Target, the 24 kDa subunit of a bacterial NADH dehydrogenase (ubiquinone): MVLKVCVGSACHIKGSEQVIQILQKCIKESDMEDRITLKASFCLGNCTEAVSVTVDDGEEVFSLSPQNTAEFFKNIMKKVI

Starting design, a 71-residue minibinder: GPHPKISLEKAKKIIEKAFEDDEKAIKKLAKVLGISEEFATLLYKAFKEEEPDEFAEYIYNNYPDKVDKLQ

Modelled complex:
Amino acid sequence: MVLKVCVGSACHIKGSEQVIQILQKCIKESDMEDRITLKASFCLGNCTEAVSVTVDDGEEVFSLSPQNTAEFFKNIMKKVI
Amino acid sequence: GPHPKISLEKAKKIIEKAFEDDEKAIKKLAKVLGISEEFATLLYKAFKEEEPDEFAEYIYNNYPDKVDKLQ
């Protein structure tokens, strides 16, 4: 599974570094480092209310903030199983 | 607020030349930008997988006063 987080200028202002830090912690604490790869992308081409994130280059674009990222990860883990 | 001291085109050339060694590039990014090595690793991997111009624009827009220090 590949999680791509937008780090473009708009997403940088919205907290993309914080979202990445939370995702890294979640992956490590769940022992999923071998199954989930976290990547940054400079060009997702999406306007969302928060930080744009895609799963496995899918068409759905998630809008993550530092406040909802852990819940997003928990929901993603349910779908991986 | 901070303004770029160099043009975007000059920033692109600096970025193309600066990163010949992966481990040194990651440490240089972290030191110069004032970010963690973990975040610098993600930015560097995105640079290698995407066009160099996208990475240069990211640095130019978010760290405009630090681009020339990457030389």
């Amino acid at each position: 599974m590949v999680l791509k987080v937008c780090v473009g200028s708009a997403c940088h202002i919205k907290g993309s570094e914080q979202v990445i830090q939370i995702l890294q912690k979640c992956i490590k604490e769940s022992d999923m480092e071998d199954r989930i790869t976290l990547k940054a992308s400079f060009c997702l081409g999406n306007c969302t209310e928060a930080v744009s994130v895609t799963v496995d280059d899918g068409e759905e674009v998630f809008s993550l903030s530092p406040q909802n990222t852990a819940e997003f990860f928990k929901n993603i883990m349910k779908k991986v199983i | 607020g901070p303004h770029p001291k160099i043009s975007l085109e000059k920033a692109k050339k600096i970025i193309e030349k600066a990163f010949e060694d992966d481990e040194k590039a990651i440490k240089k990014l972290a030191k110069v930008l004032g970010i963690s090595e973990e975040f610098a690793t993600l930015l560097y991997k995105a640079f290698k997988e995407e066009e160099p111009d996208e990475f240069a624009e990211y640095i130019y827009n978010n760290y405009p006063d630090k681009v020339d220090k990457l030389q």

The target site comprises helical residues S9, H12, E17, I20 and Q24, a strand from L38 to S41, and loop residues V7, G8, F42 and C43. The binder faces it mainly with helices 3 and 4. All structures and binding effects here are computed, not measured. Substitutions are in the binder, and each mutant is compared with the baseline, the best design up to that point.

With E to G at position 51 and Y to V at position 58, the complex is predicted to be more stable. In helix 4, the smaller V58 keeps contact with target F42 and trades target V7 for G8, while binder F39, N62 and Y63 reach target I13. Loop position 51 has no lasting contact, so a closer fit at 58 is a plausible but unisolated cause. This mutant becomes the baseline.

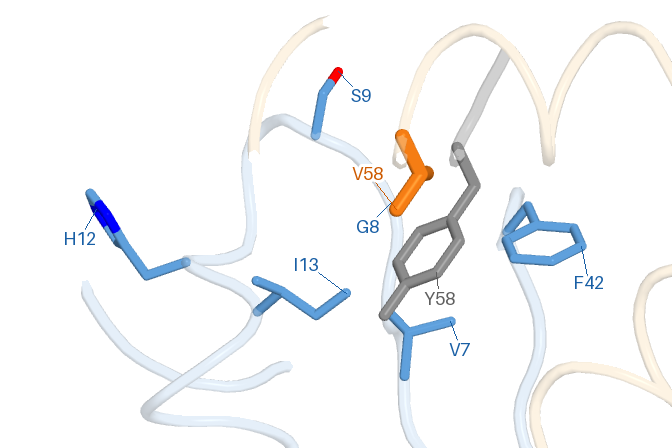
Y to V at position 58 near target V7, G8, I13 and F42, with the old side chain gray, the new one orange and target residues blue. Throughout, dashed lines are the polar contacts of just the one model drawn; the text counts only contacts that most of the models share.

The predicted call on S to I at position 36, A to V at 46, E to M at 50 and F to N at 55 is reduced binding. Binder I36 gains contact with target E17 and Q21, but M50 cannot make the glutamate's hydrogen bonds to target S41 and the F42 backbone, and N55 leaves target F42. The pose shifts, breaking the salt bridge from binder E49 to target K39.

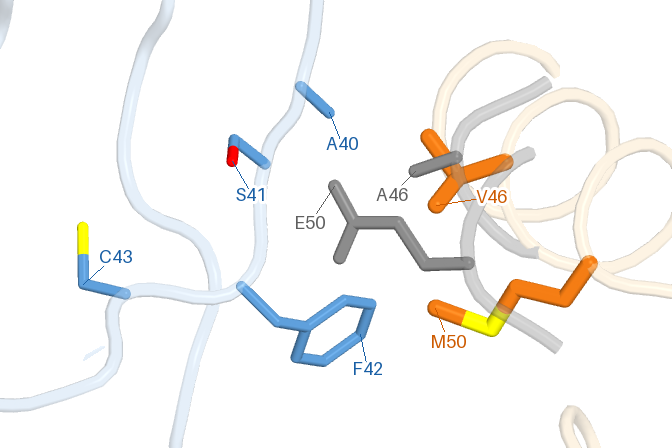
E to M at position 50 and A to V at 46, near target A40, S41 and F42.

Substituting E to S at position 38 and I to L at 59 strengthens predicted binding. In helix 3, the glutamate only grazes target Q24, whereas the short serine hydrogen-bonds to it. That bond is the likelier explanation, since position 59 stays off the target. Both substitutions join the baseline.

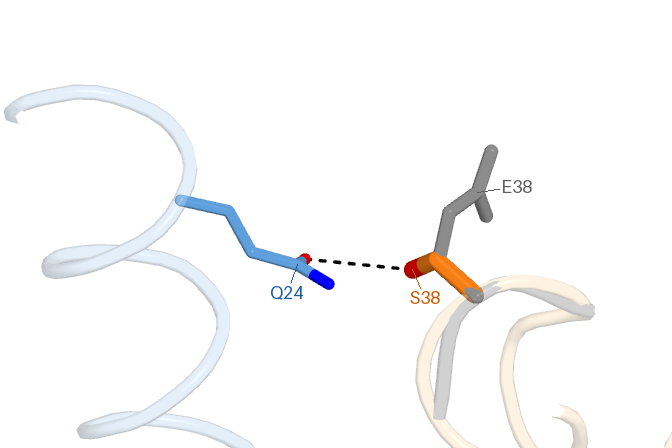
E to S at position 38, beside target Q24.

When F to Y at position 47 and E to K at 54 are introduced, the modelled complex is about as tight as before. Binder Y47 lies more fully against target F42, and K54 keeps that contact while adding target L44. The extra packing brings no clear gain, and the baseline stays.

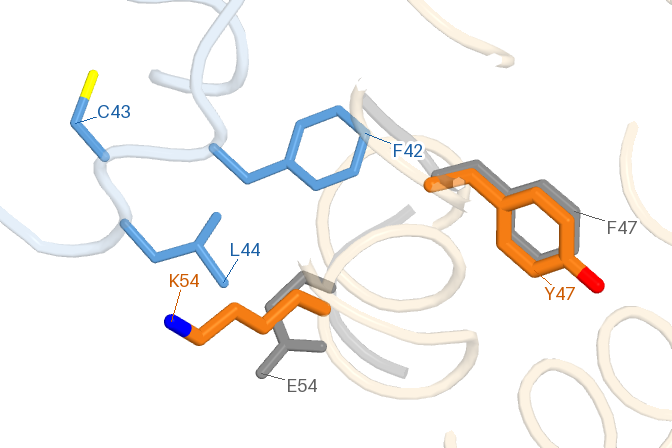
E to K at position 54 and F to Y at 47, near target F42 and L44.

In a word, the prediction for I to K at position 35, F to Y at 47 and E to K at 54 is neutral. In the binder's loop, K35 turns a marginal contact with target E17 into a salt bridge, and N62 hydrogen-bonds to the target V7 backbone. Binder F39 loses target V7 and I13, however, which may offset these gains. The baseline is unchanged.

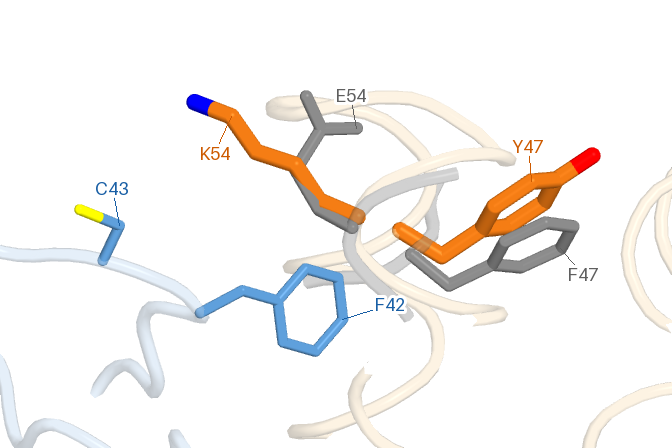
E to K at position 54 and F to Y at 47, near target F42 and C43.

Predicted binding with F to M at position 39, A to V at 46 and E to D at 50 trails the baseline by far. No reliable pose emerges, so the new contacts are unknown. The mutant gives up the ring that covers target V7, I13, E17 and I20, enlarges the residue facing target A40 and shortens a hydrogen-bonding acid. Any of these could contribute.

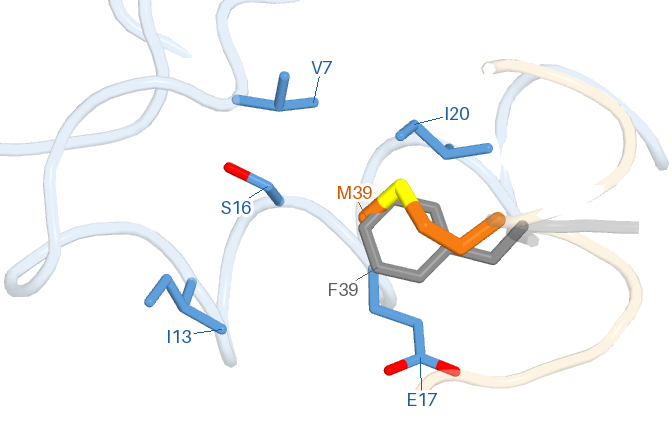
F to M at position 39, with target V7, I13, E17 and I20.

Given F to H at position 39, L to F at 43 and E to A at 54, the complex is expected to be far less stable. Binder H39 retains target E17 and I20 but loses V7 and I13, while F43 and A54 keep their predecessors' partners. A polar ring may suit this largely hydrophobic patch poorly, though the contacts explain the size of the drop only in part.

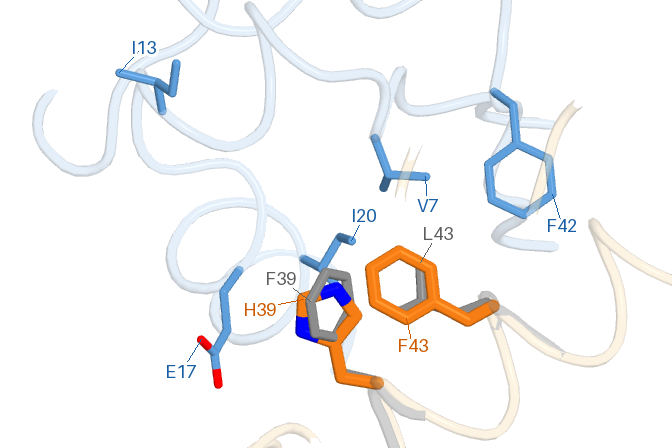
F to H at position 39 and L to F at 43, near target V7, I13, E17 and I20.

For I to R at position 35, L to I at 42 and N to V at 62, the computed result is reduced binding. Binder R35 forms a salt bridge with target E17, I42 adds target Q24 and A40 to I20 and L38, and V62 still meets target I13. Binder F39 loses target V7 and I13, but that also happens in the neutral K35 mutant, so the cause is unclear.

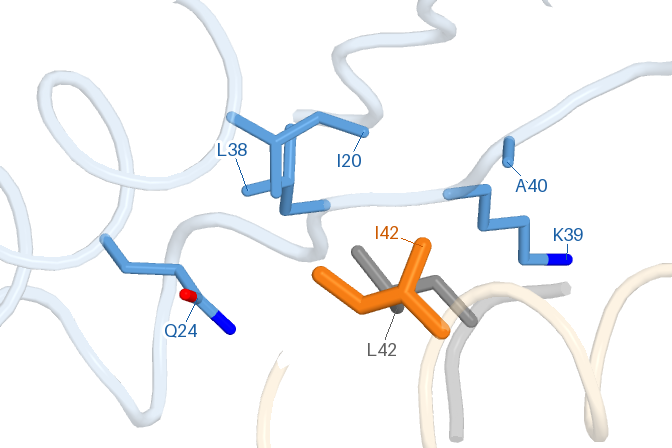
L to I at position 42, near target I20, Q24, L38 and A40.

Changing S to E at position 38 and E to A at 57 weakens predicted binding. The hydrogen bond to target Q24 disappears, and the short A57 nearly loses touch with target S9. This supports a preference for serine at 38 without isolating it.

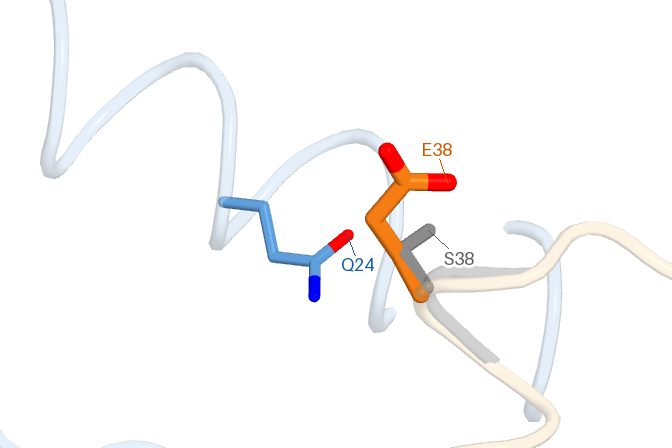
S to E at position 38, beside target Q24.

When S to Y at position 36, F to E at 39, A to Y at 46 and E to K at 50 are introduced, the modelled complex is far weaker. The binder finds no dependable placement. Likely liabilities are an acid facing target I20 and E17, a bulky ring where alanine fits against target A40, and a lysine unable to accept hydrogen bonds as binder E50 can.

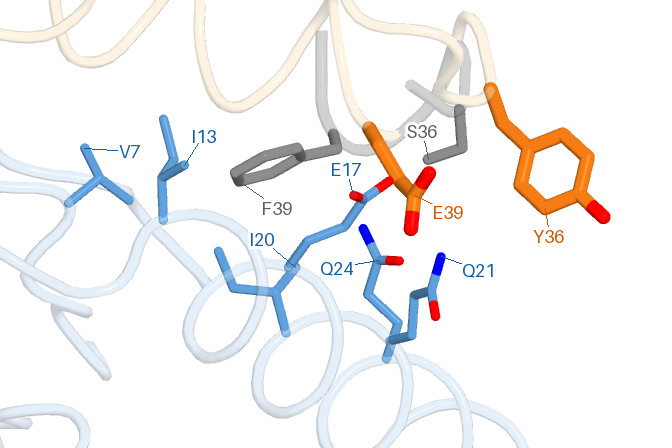
F to E at position 39 and S to Y at 36, laid onto the baseline pose near target E17, I20 and Q21.

The prediction for I to T at position 35, S to Q at 38, E to S at 49 and Y to V at 63 is, in short, worse. Binder T35 gains contact with target E17. However, Q38 drops the hydrogen bond to target Q24, S49 the salt bridge to target K39, and V63 the contact with target I13. These losses probably outweigh the gain.

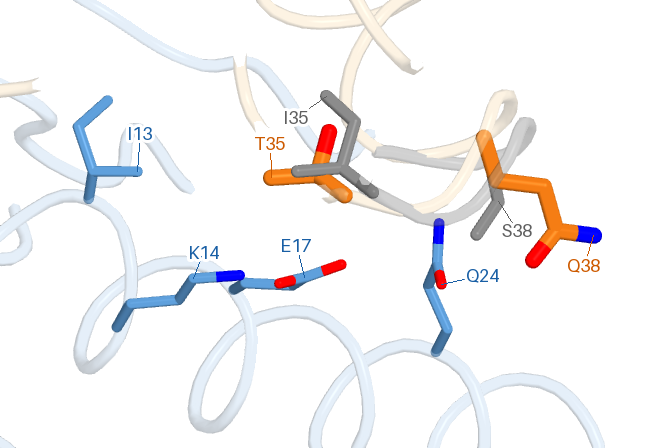
I to T at position 35 and S to Q at 38, near target E17 and Q24.

Computed binding with A to L at position 11, K to R at 31, I to K at 35 and E to K at 54 surpasses the baseline. Binder K35 pairs with target E17, K54 and F47 rest against target F42, and N62 hydrogen-bonds to target V7 and H12. Both lysines appeared in a neutral mutant alongside Y47, so L11 and R31, off the interface in helices 1 and 2, may help indirectly. All four substitutions enter the baseline.

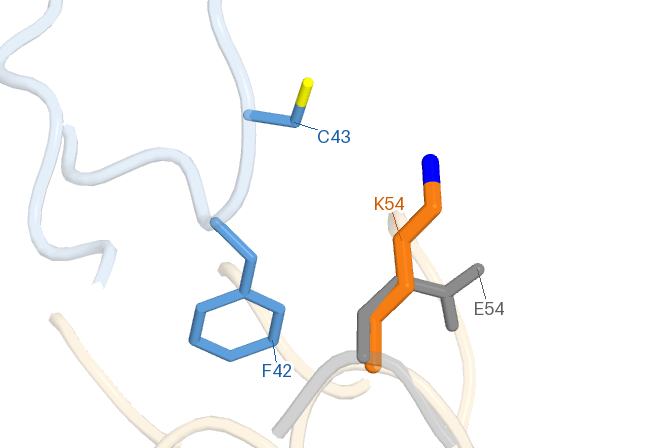
E to K at position 54, near target F42 and C43.

Assuming L to A at position 11, K to I at 35, K to E at 54 and V to Y at 58, the predicted complex is less stable. These reversions remove the salt bridge to target E17, the hydrogen bonds of binder N62 and the contact between binder F47 and target F42. Binder Y58 regains target V7, evidently without compensating.

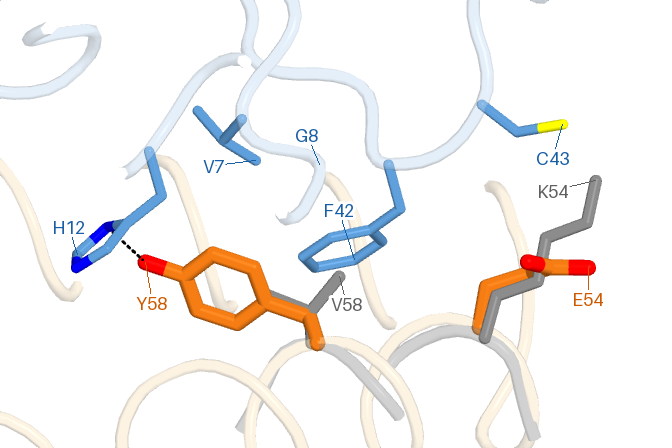
V to Y at position 58 and K to E at 54, near target V7, G8 and F42.

The predicted call on F to M at position 39, F to V at 47, E to D at 50 and V to I at 58 is greatly reduced binding. Binder M39 and V47 keep their partners, D50 keeps the hydrogen bonds but no longer lies against target S41 and F42, and I58 adds target G8. Binder N62 loses target V7 and H12. Removing the aromatic rings and shortening the acid may loosen the fit.

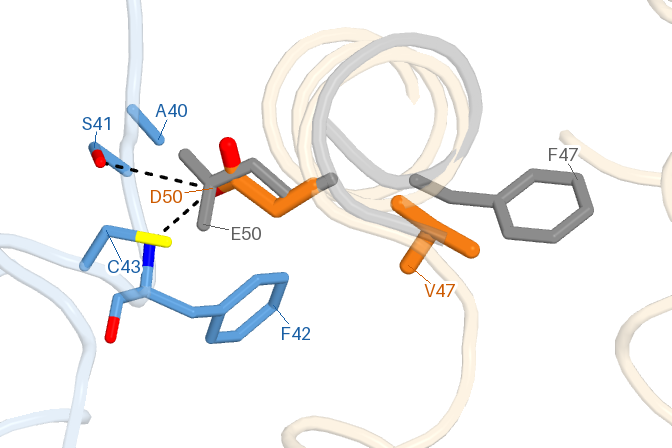
E to D at position 50 and F to V at 47, near target S41, F42 and C43.

Substituting A to K at position 18, F to Y at 47 and P to V at 52 strengthens predicted binding. Binder Y47 stays against target F42, and N62 gains a hydrogen bond to target S9. Positions 18 and 52 lie off the interface, and Y47 featured in neutral mutants, so the effect may be indirect, perhaps through helix 4. This mutant becomes the baseline.

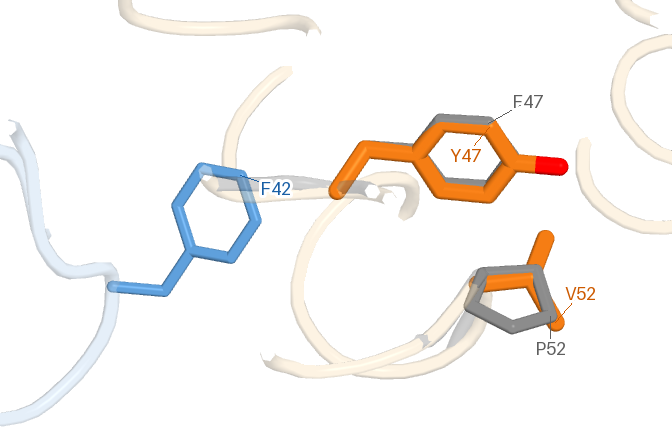
F to Y at position 47 and P to V at 52, with target F42.

With S to D at position 38, A to M at 46, F to I at 55 and N to S at 62, the modelled complex is far weaker. Binder D38 gains a salt bridge to target K28, but M46, I55 and Y47 all lose target F42, and E50 loses target S41. Binder S62, perhaps too short, forfeits the asparagine's hydrogen bonds to target V7, S9 and H12.

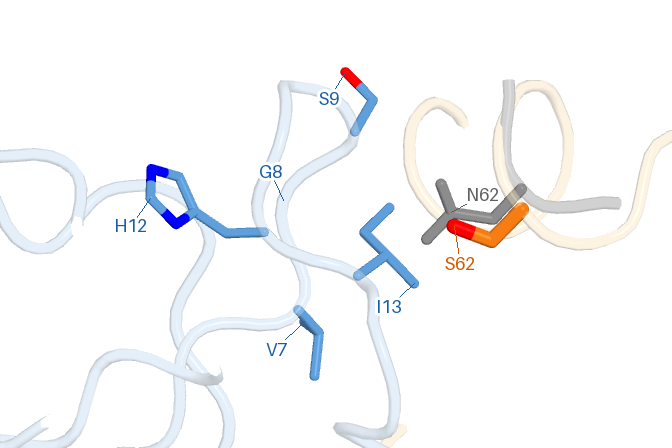
N to S at position 62, near target V7, S9 and H12.

The best design, predicted to bind far better than the start and with a confidently modelled interface, is: GPHPKISLEKLKKIIEKKFEDDEKAIKKLARVLGKSESFATLLYKAYKEEGVDKFAEVLYNNYPDKVDKLQ

It carries L11, K18, R31, K35, S38, Y47, G51, V52, K54, V58 and L59.

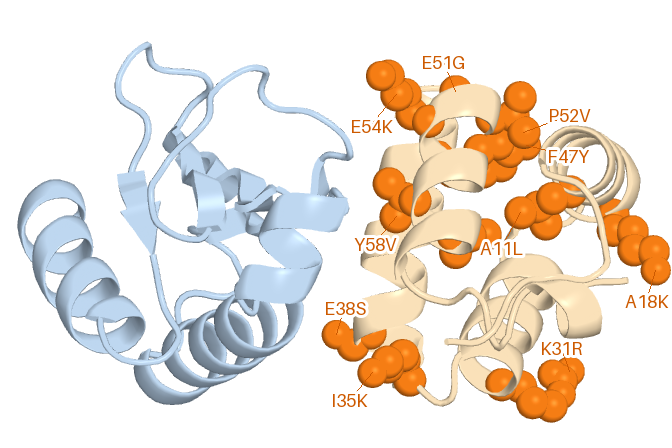
The final complex, with the target pale blue, the binder pale orange and side chains that differ from the start as orange spheres.

The predictions favor a binder that surrounds target F42 with a small A46, aromatic residues at 47 and 55, a compact V58 and the aliphatic stem of K54. Binder F39 and L42 supply hydrophobic cover for target I20, and Y63 lies against target H12. Around these, the favored polar pairs are binder K35 with target E17, S38 with target Q24, E49 with target K39, E50 with target S41 and the F42 backbone, and N62 with target V7, S9 and H12.

Because substitutions always come in groups, these preferences are inferences. The changes to avoid are replacing binder F39, which always accompanies a large predicted loss, and enlarging A46 or replacing E50, F55 or N62, which appear only in mutants predicted to bind more weakly.